The S4 RNA-binding domain of tyrosine--tRNA ligase from Trichormus variabilis poses a problem of mixed chemistry. Its helices, strands and loops place aliphatic side chains near charged ones and polar main-chain groups, so a binder must cover nonpolar surface without leaving buried polar atoms unpartnered. The binder here is an antibody Fv, examined as a ranked series of variants. Every structure and every effect on binding described below comes from computation, not experiment.

Target sequence: VKLAYLLGATGLCKSTGEGKRKIQEGGVRLDGDRISDADTIFQQPDELQGRVLQVGKNKFVRLVL

Starting design: VH: QVQLVQSGAEVKKPGSSVKVSCKASGYGFEVLLFSWVRQAPGQGLEYLGYIVLILDLINYNEKFKGRVTITADKSTSTAYMELSSLRSEDTAVYYCARRSVVEIGNRQGEVWGQGTMVTVSS VL: DVVMTQSPLSLPVTLGQPASISCRSSQSLYHSYNGNNLNWFQQRPGQSPRRLIYKASIRDSGVPDRFSGSGSGTDFTLKISRVEAEDVGVYYCMQTLHNPRTFGQGTKLEIK

In silico complex, binder last:
């Protein structure tokens, strides 16, 4: 799954497009680590399980399988 | 209010297959985890497997080894469980349940369908 | 498969008194990402199961605060501080860490 798509689907962003822009702006973190590549893809569940996806200062979701 | 509606009761002969549907109302189908659980008459709960749509991830209980197929259709917001090579011991109520994989705070609700009785008799 | 063992299997309780149900796992349910992977369910007569507790101790939305969960690793407890008539039913623990996910045998709670 693409990170930008995940940002839209989780509701952290309004859309995949906003997700992509937020990555490019440096506003996206996974467990506190900035992700700068707007084309980032996650392929396995353990890359996301229990981790916190963050947009800006105040928007967080935890991914739980 | 979010609801899960399952397909109706079925009576099947041994050796046949059954496919139970579970339709979710509401939003966010892609971030859902759907679980399938069964309960034989007078017995406890047994986990069959789950599907996580956003990850294209399907997990099966190996006890059912190739007899269970779990799928989902995003366009109709419906999850499916198919059990093949039916035996009399497969007689049970089959439940679907769903929750979001997105945890916001510590309050994630889980919704269960009404159950589908599947009776396997010769 | 991870074996989940509940005790007692039958639990008659006087209305208004506390109740306690034990669940023991054959393997640890702890994981550093999300703590203890143990859920509790209630099934009232004739109804679908309902999740009460997840991650061993967190009440699901709409669950009364008389229900509480505790424990870690392999030993877990569900407590009802004051049993009400609506609490009659069968209670199950389920682990979510190991494949396949497995339930305990159930504990039937009855008013005596």
């Amino acid at each position: 799954v693409k990170l930008a798509y995940l940002l839209g689907a989780t509701g952290l962003c309004k859309s995949t497009g906003e997700g992509k822009r937020k990555i490019q702006e440096g506003g996206v973190r996974l467990d506190g680590d900035r992700i700068s590549d707007a084309d980032t893809i996650f392929q396995q569940p353990d890359e996301l399980q229990g981790r916190v996806l963050q947009v800006g200062k105040n928007k967080f979701v935890r991914l739980v399988l | 209010q979010v609801q899960l509606v399952q397909s109706g009761a079925e009576v099947k002969k041994p050796g046949s297959s059954v496919k139970v549907s579970c339709k979710a109302s509401g939003y966010g189908f892609e971030v859902l985890l759907f679980s399938w659980v069964r309960q034989a008459p007078g017995q406890g709960l047994e986990y069959l497997g789950y599907i996580v749509l956003i990850l294209d991830l399907i997990n099966y209980n190996e006890k059912f080894k190739g007899r269970v197929t779990i799928t989902a259709d995003k366009s109709t917001s419906t999850a499916y469980m198919e059990l093949s090579s039916l035996r009399s011991e497969d007689t049970a109520v089959y439940y679907c349940a769903r929750r979001s994989v997105v945890e916001i705070g510590n309050r994630q609700g889980e919704v269960w369908g009404q159950g589908t009785m599947v009776t396997v008799s010769s | 498969d991870v074996v989940m063992t509940q005790s007692p299997l039958s639990l008659p309780v006087t209305l208004g008194q506390p109740a306690s149900i034990s669940c023991r796992s054959s393997q640890s349910l702890y994981h550093s990402y999300n703590g203890n992977n143990l859920n509790w369910f209630q099934q009232r007569p004739g109804q679908s199961p309902r999740r009460l507790i997840y991650k061993a101790s967190i009440r699901d939305s709409g669950v009364p605060d008389r229900f509480s969960g505790s424990g870690s690793g392999t030993d877990f407890t569900l407590k009802i501080s004051r049993v009400e008539a609506e609490d009659v039913g069968v209670y199950y623990c389920m682990q979510t860490l190991h494949n396949p996910r497995t339930f305990g045998q159930g504990t039937k709670l009855e008013i005596k």

Heavy- and light-chain residues carry the prefixes H: and L:, and unprefixed residues belong to the target. Numbering is sequential along each chain and follows no antibody scheme. Each round applies one or more swaps to the working design, the best variant so far, and is judged against it.

In round 1, L:Y33A is expected to leave affinity about where it is. The CDR-L1 tyrosine lies against Q49 and G50. Alanine keeps the G50 contact, gives up Q49 and makes a hydrogen bond from its backbone to R62. The aromatic ring apparently contributes little that cannot be offset, and the starting design remains the working design.

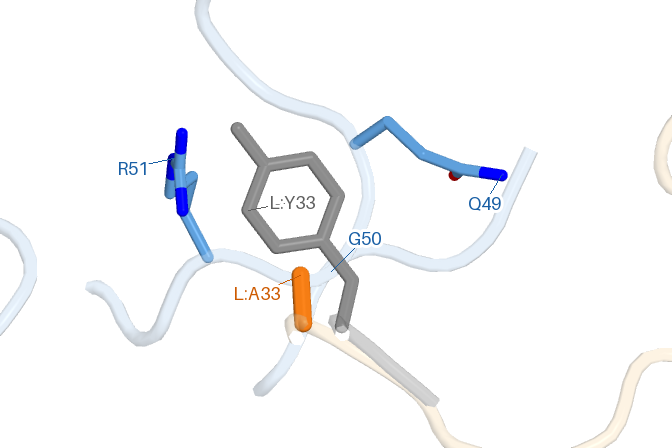
L:Y33A beside Q49, G50 and R51, with the old side chain in gray, the new one in orange and target residues in blue. In every panel, a dashed line is a polar contact in that particular model; the text goes by what most predictions agree on, which may be fewer bonds.

Round 2 combines H:E30Y/H:L57W, with no appreciable change in predicted affinity. In CDR-H1, the glutamate's hydrogen bond to Y5 gives way to a main-chain hydrogen bond between H:Y30 and A9. In CDR-H2, where leucine touches only P45, tryptophan spreads across Q44, P45, L48 and L65. The swaps may each be neutral or may cancel, and neither is kept.

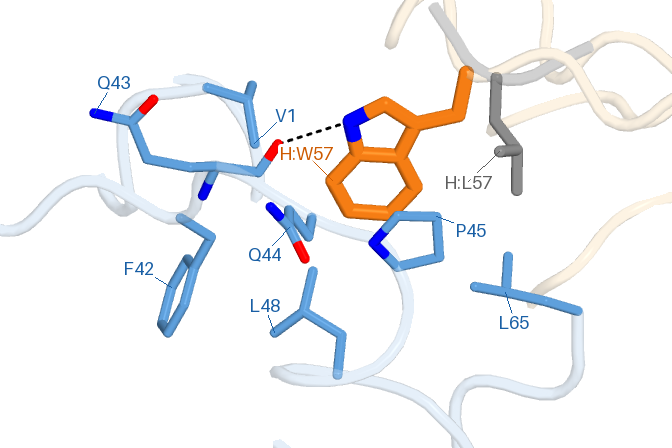
H:L57W with nearby target residues, including Q44, P45, L48 and L65.

L:Y33R, in round 3, is expected to enhance affinity. Whereas tyrosine simply rests on Q49 and G50, arginine forms a salt bridge with D46, hydrogen-bonds to the backbone of D46 and Q49, and lies along G50 and R51. Elsewhere, H:R99 gains contact with V64 and H:L33 draws away from L65. Since alanine is neutral here, the benefit probably comes from arginine's reach and hydrogen-bond donors, which seem to outweigh its closeness to the positive R51. The swap joins the working design.

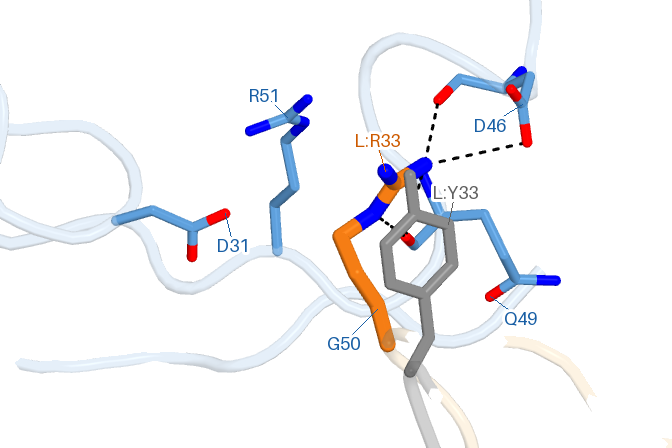
L:Y33R among D31, D46, Q49, G50 and R51.

Round 4 makes the swap H:R99P, which is expected to reduce affinity greatly. This CDR-H3 arginine hydrogen-bonds to the backbone of V64 and L65 at the target's C-terminal end and also leans on V64. The proline variant cannot be placed reliably on the target, so its contacts are unknown. Proline has no donor to replace the guanidinium group and restricts the loop's backbone, and either could explain the loss. Arginine stays.

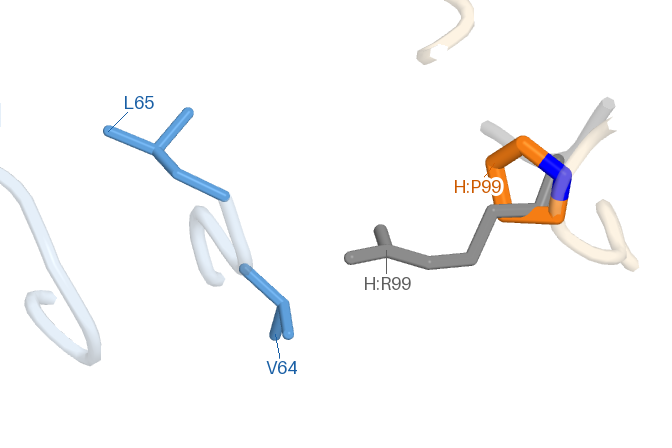
H:R99P near V64 and L65, with the variant superimposed on the earlier design's pose.

In round 5, H:V52I is expected to enhance affinity. The CDR-H2 valine only grazes L65, while isoleucine, larger by one carbon, sits firmly against it. This suggests that the added carbon fills a small nonpolar gap while preserving the branched shape. Meanwhile H:L55 shifts from L65 to P45, and H:I104 loses touch with V61. The working design takes the isoleucine.

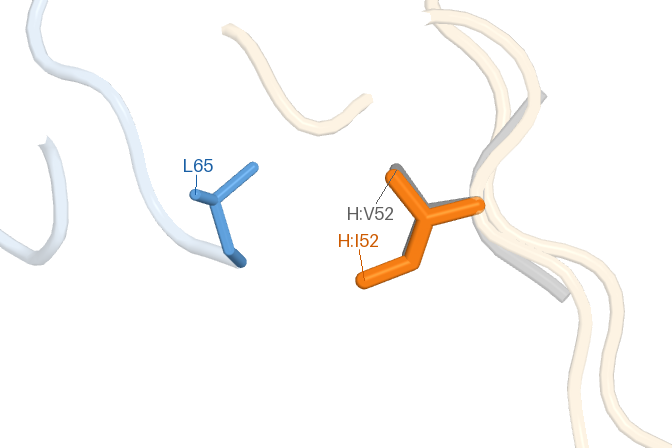
H:V52I next to target residue L65.

The same substitution in CDR-H3, H:V101I, leaves predicted affinity essentially unchanged in round 6. Both residues pair their backbone with that of V64 and rest their side chain on L65, so the extra carbon finds no new partner. H:I104 regains V61, but contact fades between H:L55 and P45 and between H:R99 and the nonpolar surface of V64. The swap is not carried forward from this round.

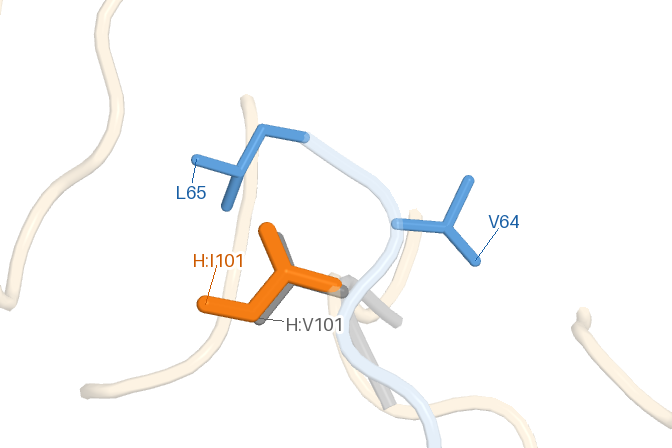
H:V101I alongside V64 and L65.

Round 7 tests H:I54V, and affinity is expected to hold steady. The CDR-H2 isoleucine covers Y5, L6 and A9 on a target helix, and valine still reaches Y5 and L6. H:L55 moves from P45 to L65, H:I104 picks up V61, and H:R99 packs less closely on V64. A smaller branched side chain seems adequate for this patch, but the working design retains isoleucine.

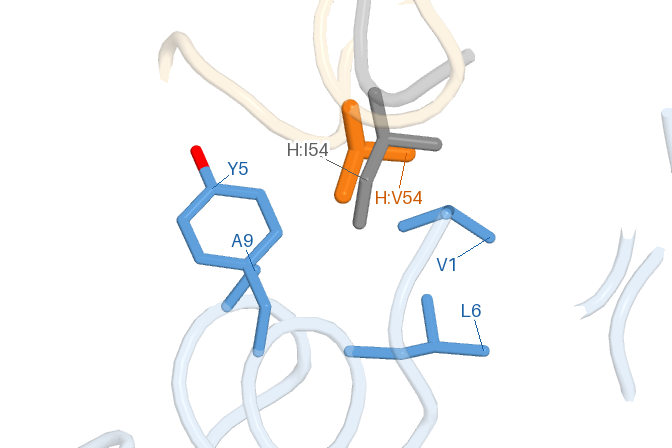
H:I54V facing V1, Y5, L6 and A9.

H:L33H is predicted to be neutral for affinity in round 8. Leucine and histidine alike make only glancing contact with L65 from CDR-H1, and the one other change is that H:R99 no longer leans on V64. The position probably lies too near the edge of the interface for its polarity to matter much. The working design is unchanged.

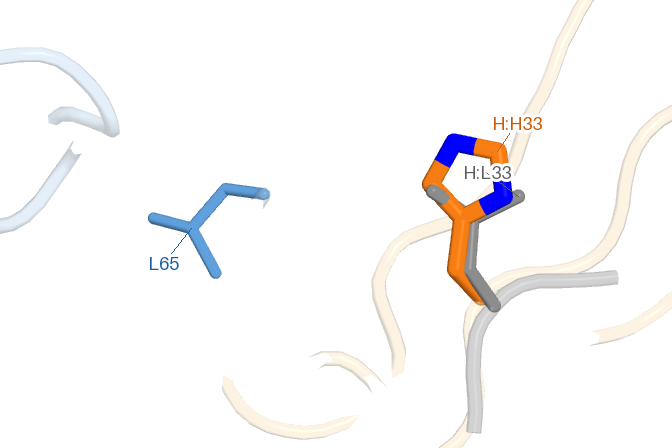
H:L33H shown with target residue L65.

In round 9, the charge reversal H:E103K is expected to reduce affinity. The CDR-H3 glutamate pairs its backbone with that of R62, forms a salt bridge to the same residue and lies against R62 and V64. Lysine preserves only the main-chain hydrogen bond. Putting a positive charge beside R62 in place of its ionic partner is the likely cost. H:V31 also loses A9, and new contacts of H:L55 with L65 and H:I104 with V61 evidently do not compensate. Glutamate is retained.

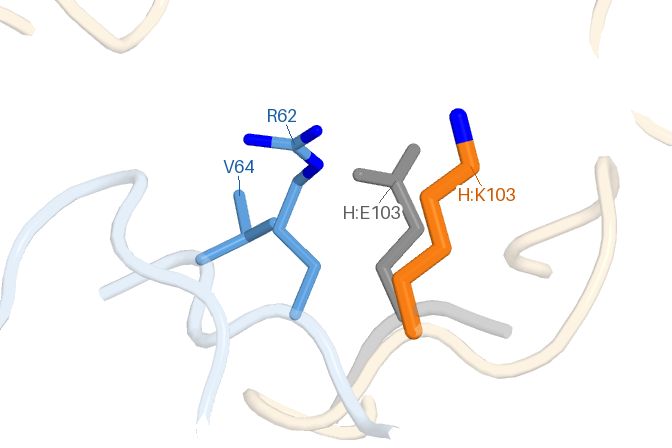
H:E103K beside R62 and V64.

Round 10 pairs H:L55E/L:K55R and is expected to reduce affinity sharply. The CDR-H2 leucine nestles against V1 and P45, whereas glutamate only skims V1, P45, L48 and L65. In CDR-L2, arginine keeps a positive charge near R62, just as lysine does. L:H31 also loses contact with Q49. A carboxylate among nonpolar residues is the more plausible cause, because it would shed water without gaining a partner, but neither swap is tested alone. Both are discarded.

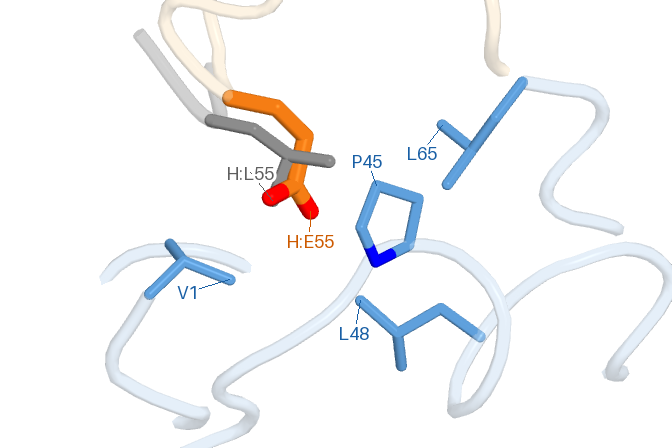
H:L55E among V1, P45, L48 and L65.

The triple swap of round 11, H:S100W/L:R33Y/L:N34L, is expected to reduce affinity. Tryptophan in CDR-H3 makes no more than the serine's marginal contact with V64, and leucine in CDR-L1 meets Q49 as asparagine does. L:Y33 stays against G50 and R51 and hydrogen-bonds to R51, but lacks the arginine's salt bridge and its bonds to the backbone of D46 and Q49. Elsewhere, L:H31 loses Q49 and H:L55 gains L65. Round 3 makes the return to tyrosine a likely contributor, though the other swaps may share in the loss. The set is rejected.

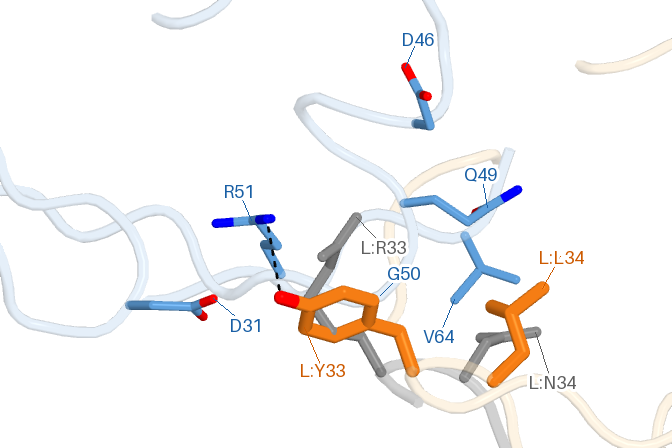
L:R33Y/L:N34L with D46, Q49, G50, R51 and V64 among the surrounding target residues.

With L:H31Y, round 12 is expected to reduce affinity. The CDR-L1 histidine hydrogen-bonds to D46 and touches Q49, and tyrosine keeps only the Q49 contact. H:L55 also trades P45 for L65. The longer phenol side chain presumably cannot put its donor where the compact imidazole does, and histidine stays.

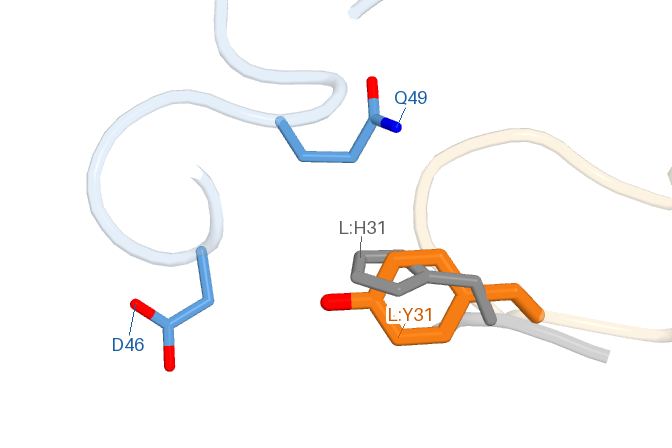
L:H31Y next to D46 and Q49.

Round 13 brings together H:L33H/H:V101I/L:N34L, a combination expected to enhance affinity. H:H33 still just brushes L65, and H:I101 keeps the valine's backbone bond to V64 and its contact with L65. L:L34, however, extends beyond the asparagine's contact with Q49 to reach G50 and V64. Elsewhere, H:I104 recovers V61, H:L55 moves from P45 to L65, L:H31 leaves Q49, and L:R33 loses its bond to the D46 backbone.

The two heavy-chain swaps are each neutral alone, which points toward the wider nonpolar contact of L:L34. Yet that swap is never tested singly, and in round 11 the same leucine reaches only Q49, so any benefit may depend on its neighbors. All three swaps enter the working design.

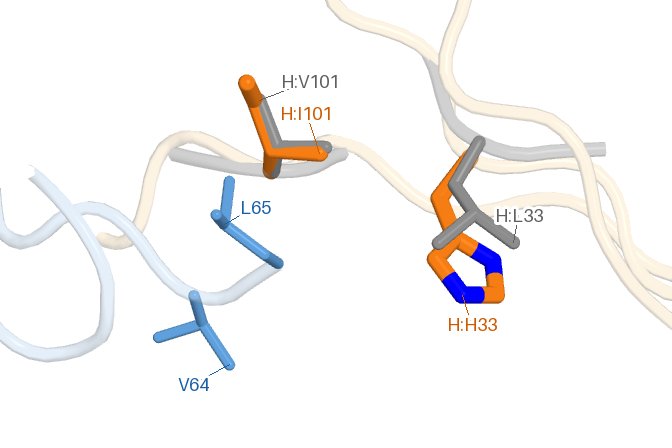
H:V101I/H:L33H near V64 and L65.

In round 14, H:L57S/H:Q108E is expected to enhance affinity. Serine maintains the leucine's contact with P45, while neither glutamine nor glutamate at the CDR-H3 position touches the target consistently. H:I52 now reaches P45 and H:L55 meets Q43 and P45, although the backbone of L:R33 loses a hydrogen bond to R62. A smaller side chain may let CDR-H2 settle closer, and the added negative charge might act at a distance. The contacts of the swapped residues do not themselves explain the gain, and neither can be credited separately. Both are kept.

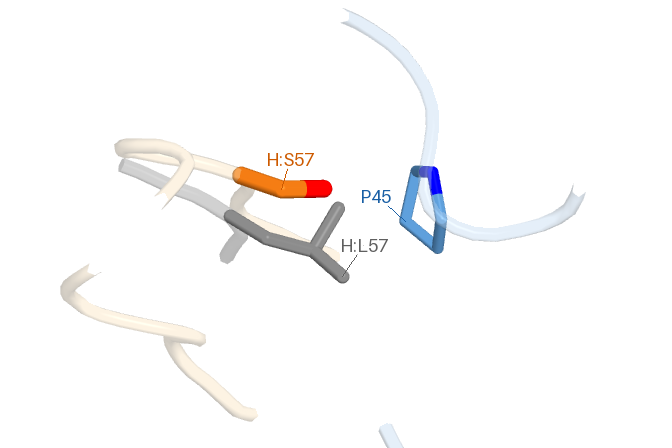
H:L57S beside target residue P45.

Round 15 introduces H:R99L/H:I101Y, which is expected to reduce affinity by a wide margin. In the working design, both residues engage V64 and L65 through hydrogen bonds to the target backbone and nonpolar contact. The variant yields no trustworthy bound arrangement. Leucine, like proline in round 4, lacks the arginine's side-chain donors, which offers a common explanation, although tyrosine may also be too bulky for a place that accepts valine and isoleucine. Neither swap is adopted.

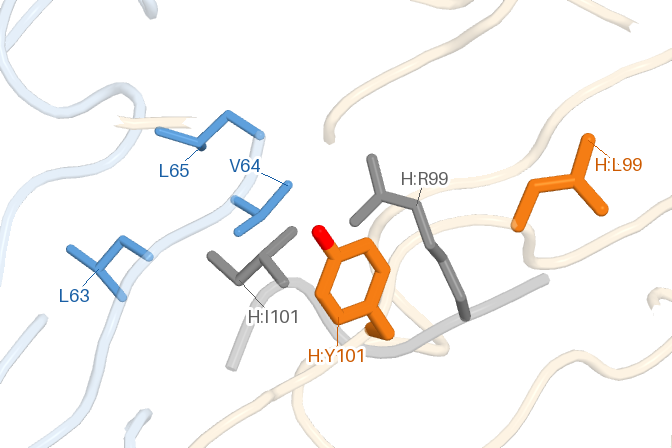
H:R99L/H:I101Y near L63, V64 and L65, with the variant overlaid on the earlier design's pose.

The best design overall is that of round 14, which carries H:L33H/H:V52I/H:L57S/H:V101I/H:Q108E and L:Y33R/L:N34L. Together these swaps are expected to enhance affinity greatly over the start, and the interface is modelled with confidence.

Final design: VH: QVQLVQSGAEVKKPGSSVKVSCKASGYGFEVLHFSWVRQAPGQGLEYLGYIILILDSINYNEKFKGRVTITADKSTSTAYMELSSLRSEDTAVYYCARRSIVEIGNREGEVWGQGTMVTVSS VL: DVVMTQSPLSLPVTLGQPASISCRSSQSLYHSRLGNNLNWFQQRPGQSPRRLIYKASIRDSGVPDRFSGSGSGTDFTLKISRVEAEDVGVYYCMQTLHNPRTFGQGTKLEIK

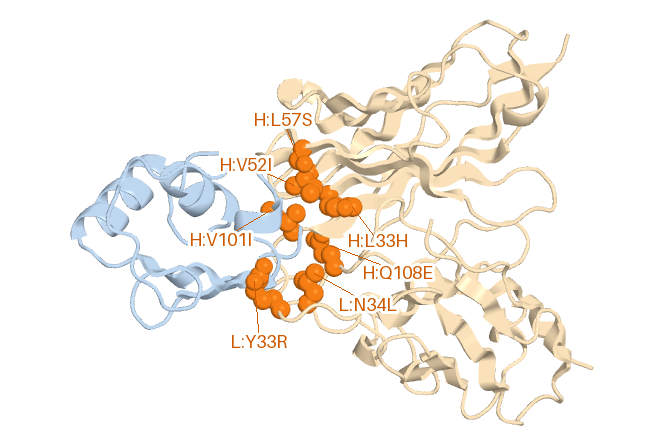
The whole final complex, with the target in pale blue, the binder in pale orange and the side chains that differ from the start as orange spheres.

The predictions favor a binder whose CDR-H3 runs along the target's C-terminal segment, from V61 to L65. They favor arginine at H:99 to bond with the backbone of V64 and L65, valine or isoleucine at H:101 to cover L65, and glutamate at H:103 to pair with R62. The backbones of H:101 and H:103 hydrogen-bond to the target's own, and H:V102 and H:I104 cover V61. In CDR-H2, the preference is for aliphatic residues: isoleucine at H:52 against P45 and L65, isoleucine or valine at H:54 against Y5, and probably leucine at H:55 against V1 and P45. Serine suffices at H:57, where extra bulk shows no clear advantage.

In CDR-L1, the predictions favor histidine over tyrosine at L:31 and arginine over tyrosine or alanine at L:33, although their contacts with D46 are not evident in the final model. Leucine at L:34 is favored in the company of the other round 13 swaps. The changes to avoid are removing the arginine at H:99, placing a positive charge at H:103 and, less certainly, putting a carboxylate at H:55 or a large ring at H:101. Swaps that look neutral alone can still belong to a combination with higher predicted affinity.